# Mutations in a minibinder against a Rokubacteria glyoxalase

The chosen site on this glyoxalase, from a Candidatus Rokubacteria bacterium, offers few large side chains to grip. Its helices and loops are rich in glycine and alanine, so a binder must cover a shallow surface, satisfy exposed backbone groups and accommodate the charged residues alongside them.

Target sequence: MASTSPFHLAFTVRDIGETRAFFGGLLGCAEGFVSDTRVDFDFFGNHLVAHVRRDTAPVAGNIQTDEQRIPLPHFGVILDLAAWETLAERLRGQGTKFLLEPRVRGKGAHEQAVMFLTDPSGNTFEFKGLKDPTPAQLLARR

Starting binder, 71 residues: QKNRYTPASLASMARYYRPQLAAVLKKAGVSPEQSRRFLREFRRIFRRAARNNDMDDFFRRYARLIKRARQ

All structures, and all judgments of whether binding rises, falls or holds, are computed rather than measured. Each mutant is made from, and compared with, the best design so far, called the working design. Mutations always refer to the binder.

(1) Y62F removes the hydroxyl from Tyr62 in helix 3, which only grazes target Gln94. In the starting design, the mutation appears unfavorable to predicted binding and is dropped. No reliable binding mode emerges. A polar group may be useful here, although so faint an original contact explains little.

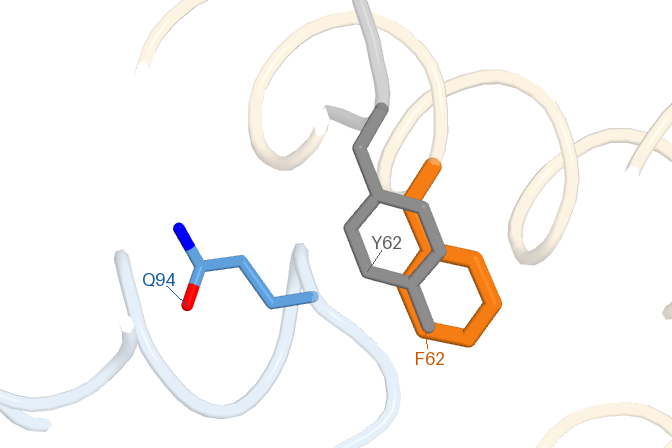
Y62F beside target Gln94, with the old side chain in gray, the new one in orange and target residues in blue. Throughout, dashed lines are the polar contacts of just the one model drawn; the text follows the consensus of the predictions, so the two can differ.

(2) S9D replaces a helix 1 serine that brushes target Ile16, Gly17 and Arg20. The computed call is better binding, and the mutant becomes the working design. Asp9 forms a salt bridge with Arg20, rests against Gly17 and hydrogen-bonds to its backbone. Charge pairing probably drives the gain. Elsewhere, binder Gln20 engages target Gln94 and Gly95, while binder Tyr16 leaves target Phe22.

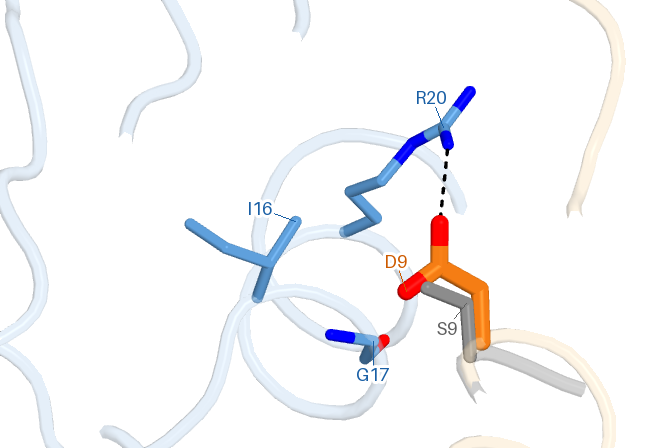
S9D with target Ile16, Gly17 and Arg20.

(3) N3H, I66W and R70T are made together. Asn3, in the N-terminal loop, hydrogen-bonds to target Glu31. In helix 3, Ile66 lies against target Gln94 and Gly95, and Arg70 bonds to the backbone of target Arg92. Carrying these mutations, the binder is predicted to interact far more weakly, and they are discarded. The model cannot place the binder with confidence, and no single mutation can be blamed.

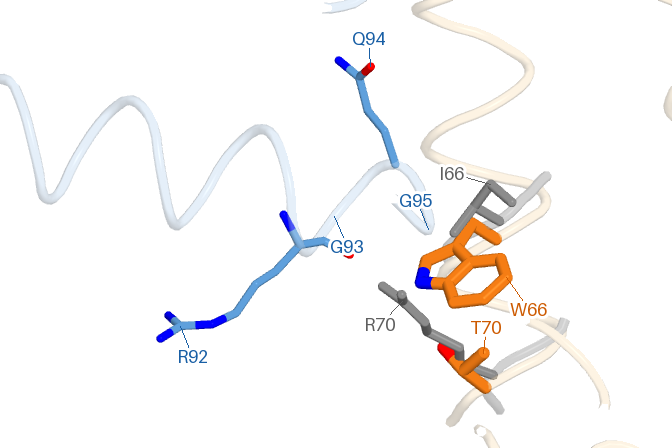
I66W and R70T with target Arg92, Gly93, Gln94 and Gly95.

(4) Q20N shortens binder Gln20 in helix 1, which bonds to the backbone of target Gln94 and covers Gly95. It leaves the predicted hold about as it was, and glutamine stays. Asn20 merely skims Gly95, suggesting that the glutamine's contacts contribute little.

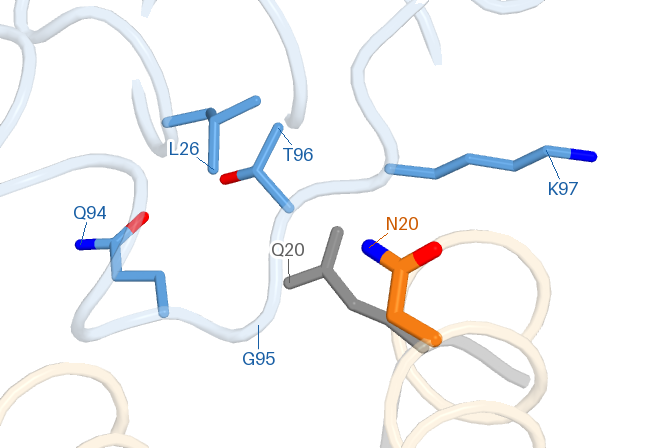
Q20N with target Leu26, Gln94, Gly95, Thr96 and Lys97.

(5) Q20R puts a long, positive side chain in place of the same glutamine, beside target Gln94 and Gly95. Next to the working design, this mutant is predicted to bind far worse and is rejected. The binder docks differently, with its new arginine against target Glu85 and salt-bridged to Glu89. Arginine may fit the original arrangement poorly, and the new ion pair does not appear to compensate.

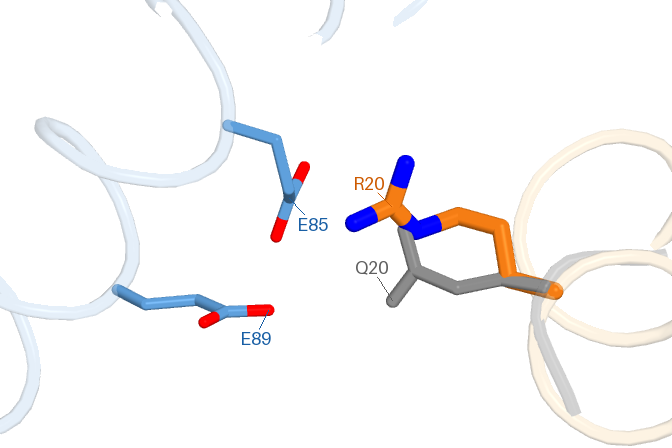
Q20R with target Glu85 and Glu89, the earlier binder overlaid on the mutant's pose.

(6) M13T alters Met13 in helix 1, which rests on target Ala21. With threonine in place, predicted binding falls sharply, so methionine remains. No dependable pose is found. Threonine is probably too short to cover the small alanine, and its branched side chain is less suited to a helix.

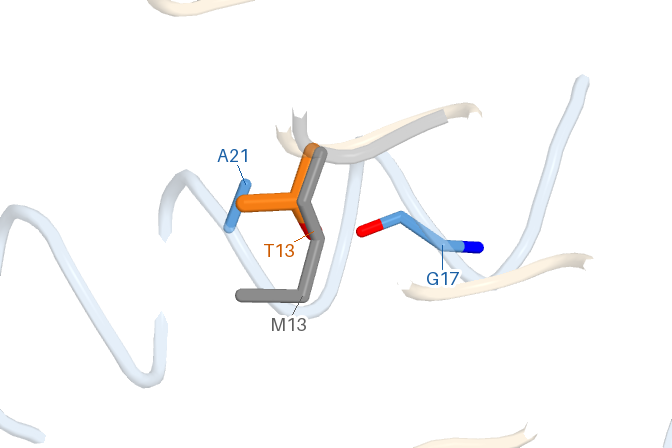
M13T with target Gly17 and Ala21, the mutant overlaid on the earlier pose.

(7) R70E reverses the charge of Arg70, which donates a hydrogen bond to the backbone of target Arg92. The mutation seems unfavorable to modelled binding and is not kept. Glu70 makes no lasting contact, probably because a carboxylate cannot donate to a backbone carbonyl. Binder Gln20 also loses its contacts, although binder Tyr16 regains target Phe22.

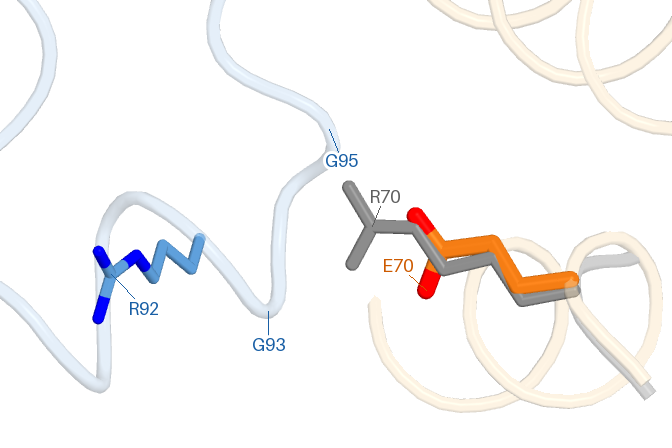
R70E with target Arg92, Gly93 and Gly95.

(8) Y5L, S12T and Q20L are combined. Loop residue Tyr5 lies against target Arg20. Ser12, in helix 1, hydrogen-bonds to target Asp15 and touches Gly17 and Glu18, while binder Gln20 meets target Gln94 and Gly95. The computed call is far worse binding, and the set is dropped. The binder's placement becomes uncertain, leaving the individual effects unresolved.

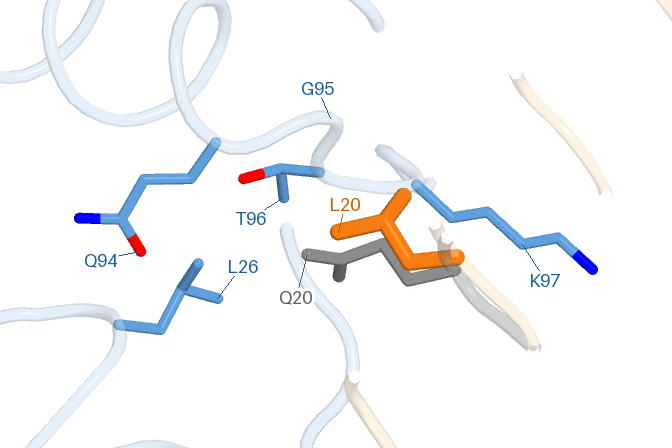
Q20L with target Leu26, Gln94, Gly95, Thr96 and Lys97, the mutant overlaid on the earlier pose.

(9) N3Y, Q20L and Y62F change the binder residues that contact, respectively, target Glu31, the Gln94–Gly95 pair and Gln94. With this combination, the modelled interaction is much weaker, and the working design stands. No trustworthy pose results. Each mutation makes its position more hydrophobic, which may suit the polar partners poorly, but their shares cannot be separated.

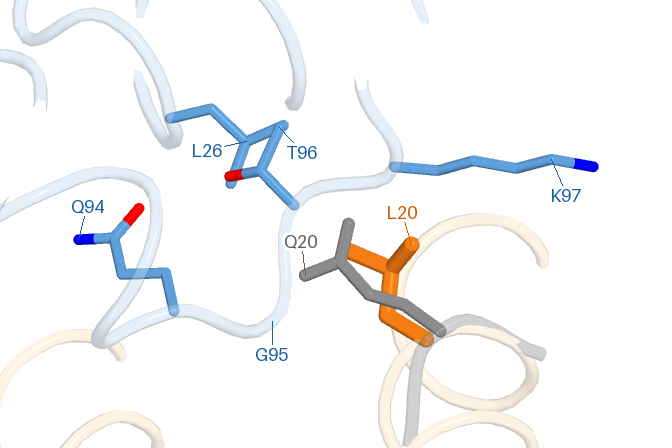
Q20L with target Leu26, Gln94, Gly95, Thr96 and Lys97.

(10) Y5L, now alone, removes the ring that lies against target Arg20. It leaves the predicted hold looser, and tyrosine is retained. Leu5 scarcely reaches the arginine, suggesting that a broad aromatic face suits it better. Binder Asp9 loses its bond to target Gly17 and binder Gln20 disengages, while binder Tyr16 picks up target Phe22.

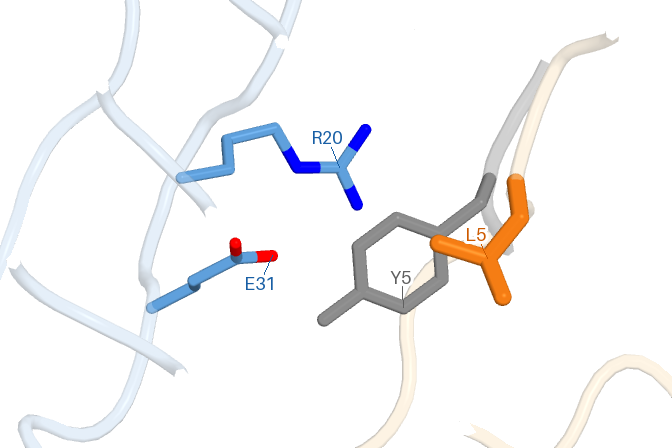
Y5L with target Arg20 and Glu31.

(11) N3K replaces the loop asparagine that hydrogen-bonds to target Glu31. Relative to the working design, the mutant is predicted to bind better and takes its place. Lys3 lies along Glu31 and bonds to the backbone of target Gly24 and Cys29, and binder Tyr16 again meets target Phe22. The flexible lysine probably helps by carrying its amine to carbonyls beyond asparagine's reach.

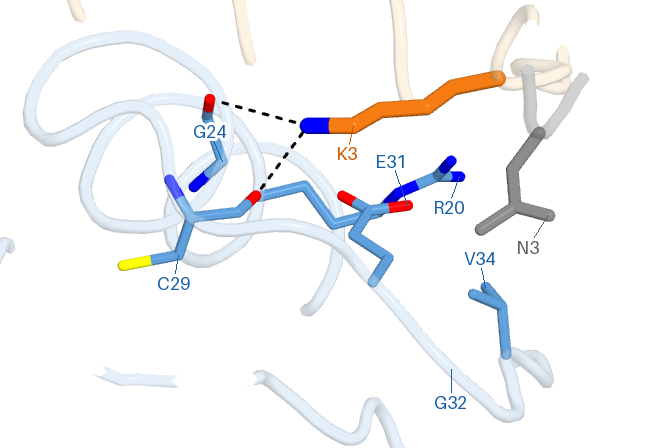
N3K with target Arg20, Gly24, Cys29 and Glu31.

(12) D9S restores serine in place of the aspartate that engages target Gly17 and Arg20. With this reversion, predicted binding falls steeply, so Asp9 stays. Ser9 again only brushes target Ile16, Gly17 and Arg20. The salt bridge and backbone bond are lost, supporting the inference that the carboxylate is an anchor.

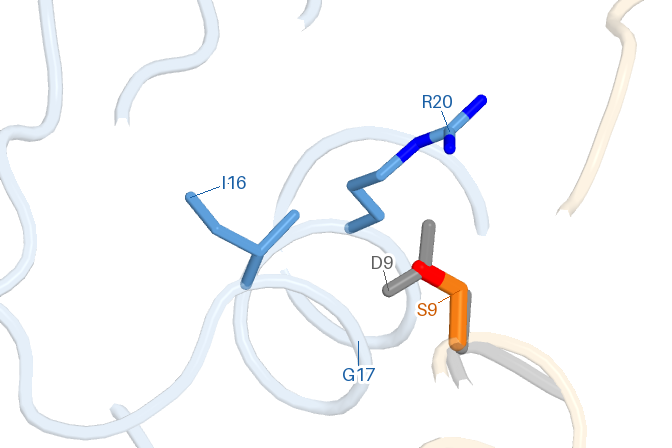
D9S with target Ile16, Gly17 and Arg20.

(13) R4N, Y5M and D9F all alter partners of target Arg20. Binder Arg4 bonds to it through its own backbone, Tyr5 lies against it, and Asp9 pairs with its charge. Together the mutations seem strongly unfavorable to predicted binding and are discarded. The pose is unresolved. Losing both the ring and the carboxylate is a plausible cause, though none of these substitutions is isolated.

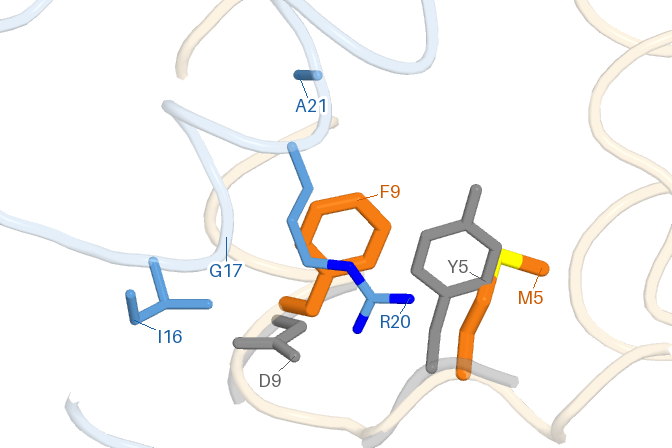
D9F and Y5M with target Ile16, Gly17, Arg20 and Ala21, the mutant overlaid on the earlier pose.

(14) I66L shifts the branch point of the side chain covering target Gln94 and Gly95. The computed call is no real difference, and isoleucine is kept. Leu66 retains only Gln94, and binder Arg70 moves its backbone bond from target Arg92 to Gly93. Binder Lys3 and Tyr17 lose their bonds to target Cys29 and Leu26, respectively. Either aliphatic shape apparently serves, despite these rearrangements.

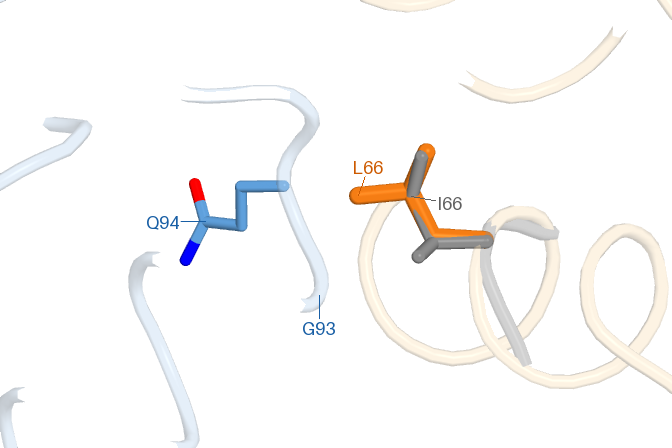
I66L with target Gly93 and Gln94, the earlier binder overlaid on the mutant's pose.

(15) S12Q, Q20S and A63L are introduced together. Ser12 bonds to target Asp15 and touches Gly17, binder Gln20 now only skims target residues Gln94 to Lys97, and Ala63 in helix 3 grazes target Gly93. Carrying them, the binder is expected to interact far more weakly, and none is adopted. No credible pose is obtained. Larger side chains at 12 and 63 may crowd the glycines, but neither is tested alone.

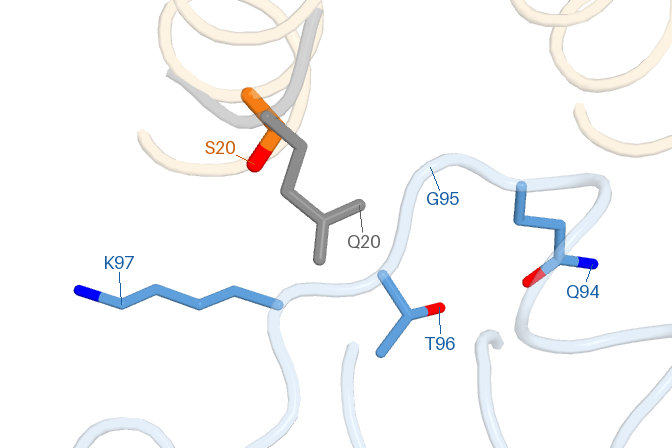
Q20S with target Gln94, Gly95, Thr96 and Lys97, the mutant overlaid on the earlier pose.

(16) K3Y replaces the lysine that contacts target Gly24, Cys29 and Glu31. It leaves the modelled hold much looser, and lysine remains. Tyr3 settles against target Val34 instead, and binder Ile66 loses target Gly95. The rigid ring probably cannot reach the polar groups that lysine or asparagine engages.

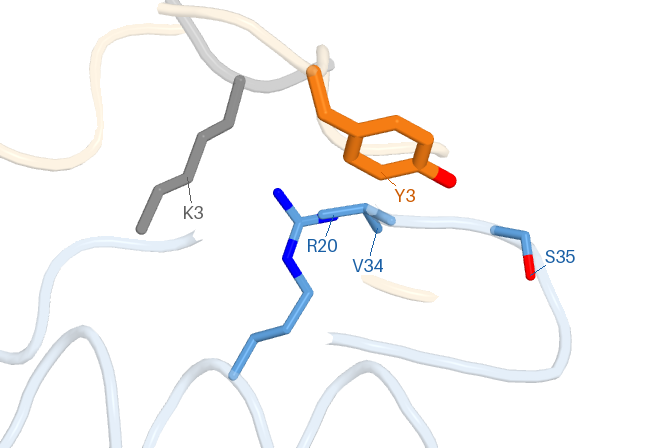
K3Y with target Arg20, Val34 and Ser35, the earlier binder overlaid on the mutant's pose.

(17) V30A, Q34K and Y62N are combined. Binder Val30, in a loop, and Gln34, in helix 2, make no persistent target contact, whereas Tyr62 rests on target Gln94. Next to the working design, the mutant is predicted to bind far better, and all three mutations are carried forward. Asn62 hydrogen-bonds to Gln94, as does the backbone of binder Phe59. Binder Ile66 gains target Gly93, while binder Tyr17 loses its bond to target Leu26. A compact amide may let helix 3 seat more closely. Binder Ala30 and Lys34 still make no steady contact but could act through the fold, so the credit belongs to the set.

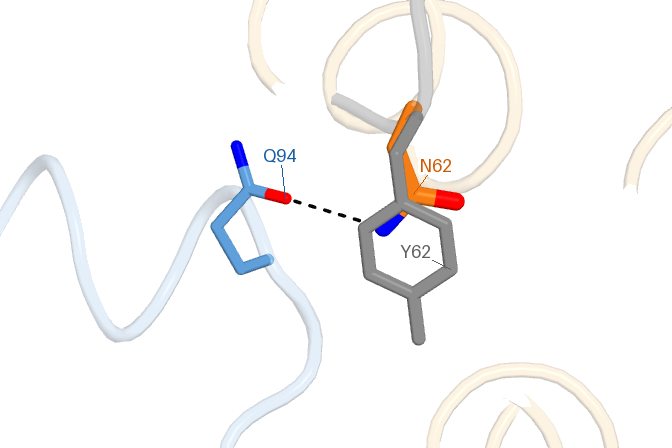
Y62N with target Gln94.

(18) F59M replaces Phe59 in helix 3, which covers target Gly25, Leu26 and Gln94 and bonds to Gln94 through its backbone. With methionine in place, predicted binding stays about level, and phenylalanine is kept. Met59 preserves these contacts, suggesting that nonpolar bulk matters more than aromaticity. Added packing by binder Met13, Tyr16 and Gln20 brings no evident benefit.

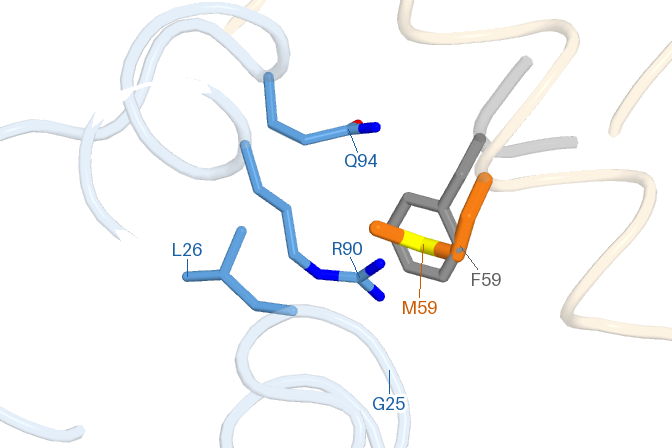
F59M with target Gly25, Leu26, Arg90 and Gln94.

(19) F59R puts a charge in place of the same ring over target Gly25, Leu26 and Gln94. It appears unfavorable to computed binding and is rejected. Arg59 keeps the Gly25 and Gln94 contacts and adds a bond to the Gly25 backbone, but no longer covers Leu26. The new bond probably fails to repay the lost hydrophobic contact.

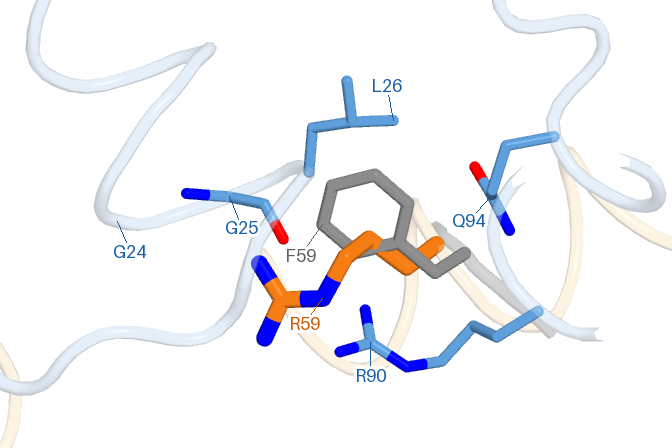
F59R with target Gly24, Gly25, Leu26, Arg90 and Gln94.

The best design overall is mutant 17, which carries N3K, S9D, V30A, Q34K and Y62N. It is predicted to bind far better than the starting design, with a confidently modelled interface.

Final sequence: QKKRYTPADLASMARYYRPQLAAVLKKAGASPEKSRRFLREFRRIFRRAARNNDMDDFFRRNARLIKRARQ

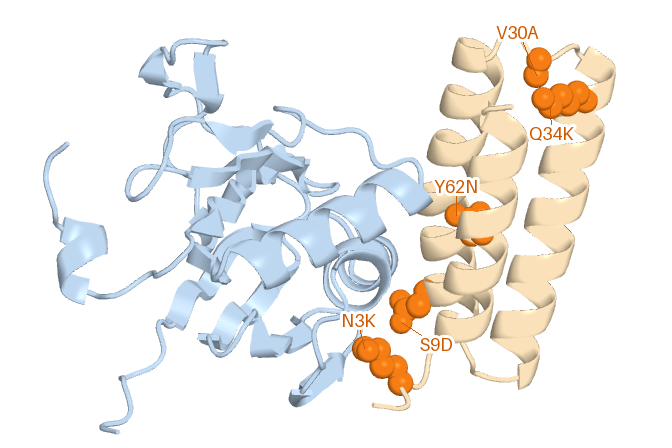
The final complex, with the target in pale blue, the binder in pale orange and side chains that differ from the start as orange spheres.

Against this target, the predictions favor a binder that surrounds target Arg20 with a carboxylate at position 9 and an aromatic ring at 5. At position 3, they favor lysine, a long, flexible donor that lies along target Glu31 and reaches the nearby backbone. Helix 1 needs the nonpolar reach of Met13 over target Ala21. Binder Tyr16 and Tyr17 share that surface and Ser12 bonds to target Asp15, though none of these is tested alone.

Along helix 3, the predictions favor phenylalanine or methionine at 59 over target Leu26, isoleucine or leucine at 66, and arginine at 70 to donate to the target backbone. Position 62 appears to want a polar group facing target Gln94, with asparagine supported only as part of a combination. Binder position 20 accepts either glutamine or asparagine.

The substitutions to avoid, on these predictions, are tyrosine at 3, leucine at 5, serine at 9, threonine at 13, arginine at 20 or 59, phenylalanine at 62 and glutamate at 70. A new polar contact is not enough if it comes with a displaced binder or an uncovered hydrophobic patch.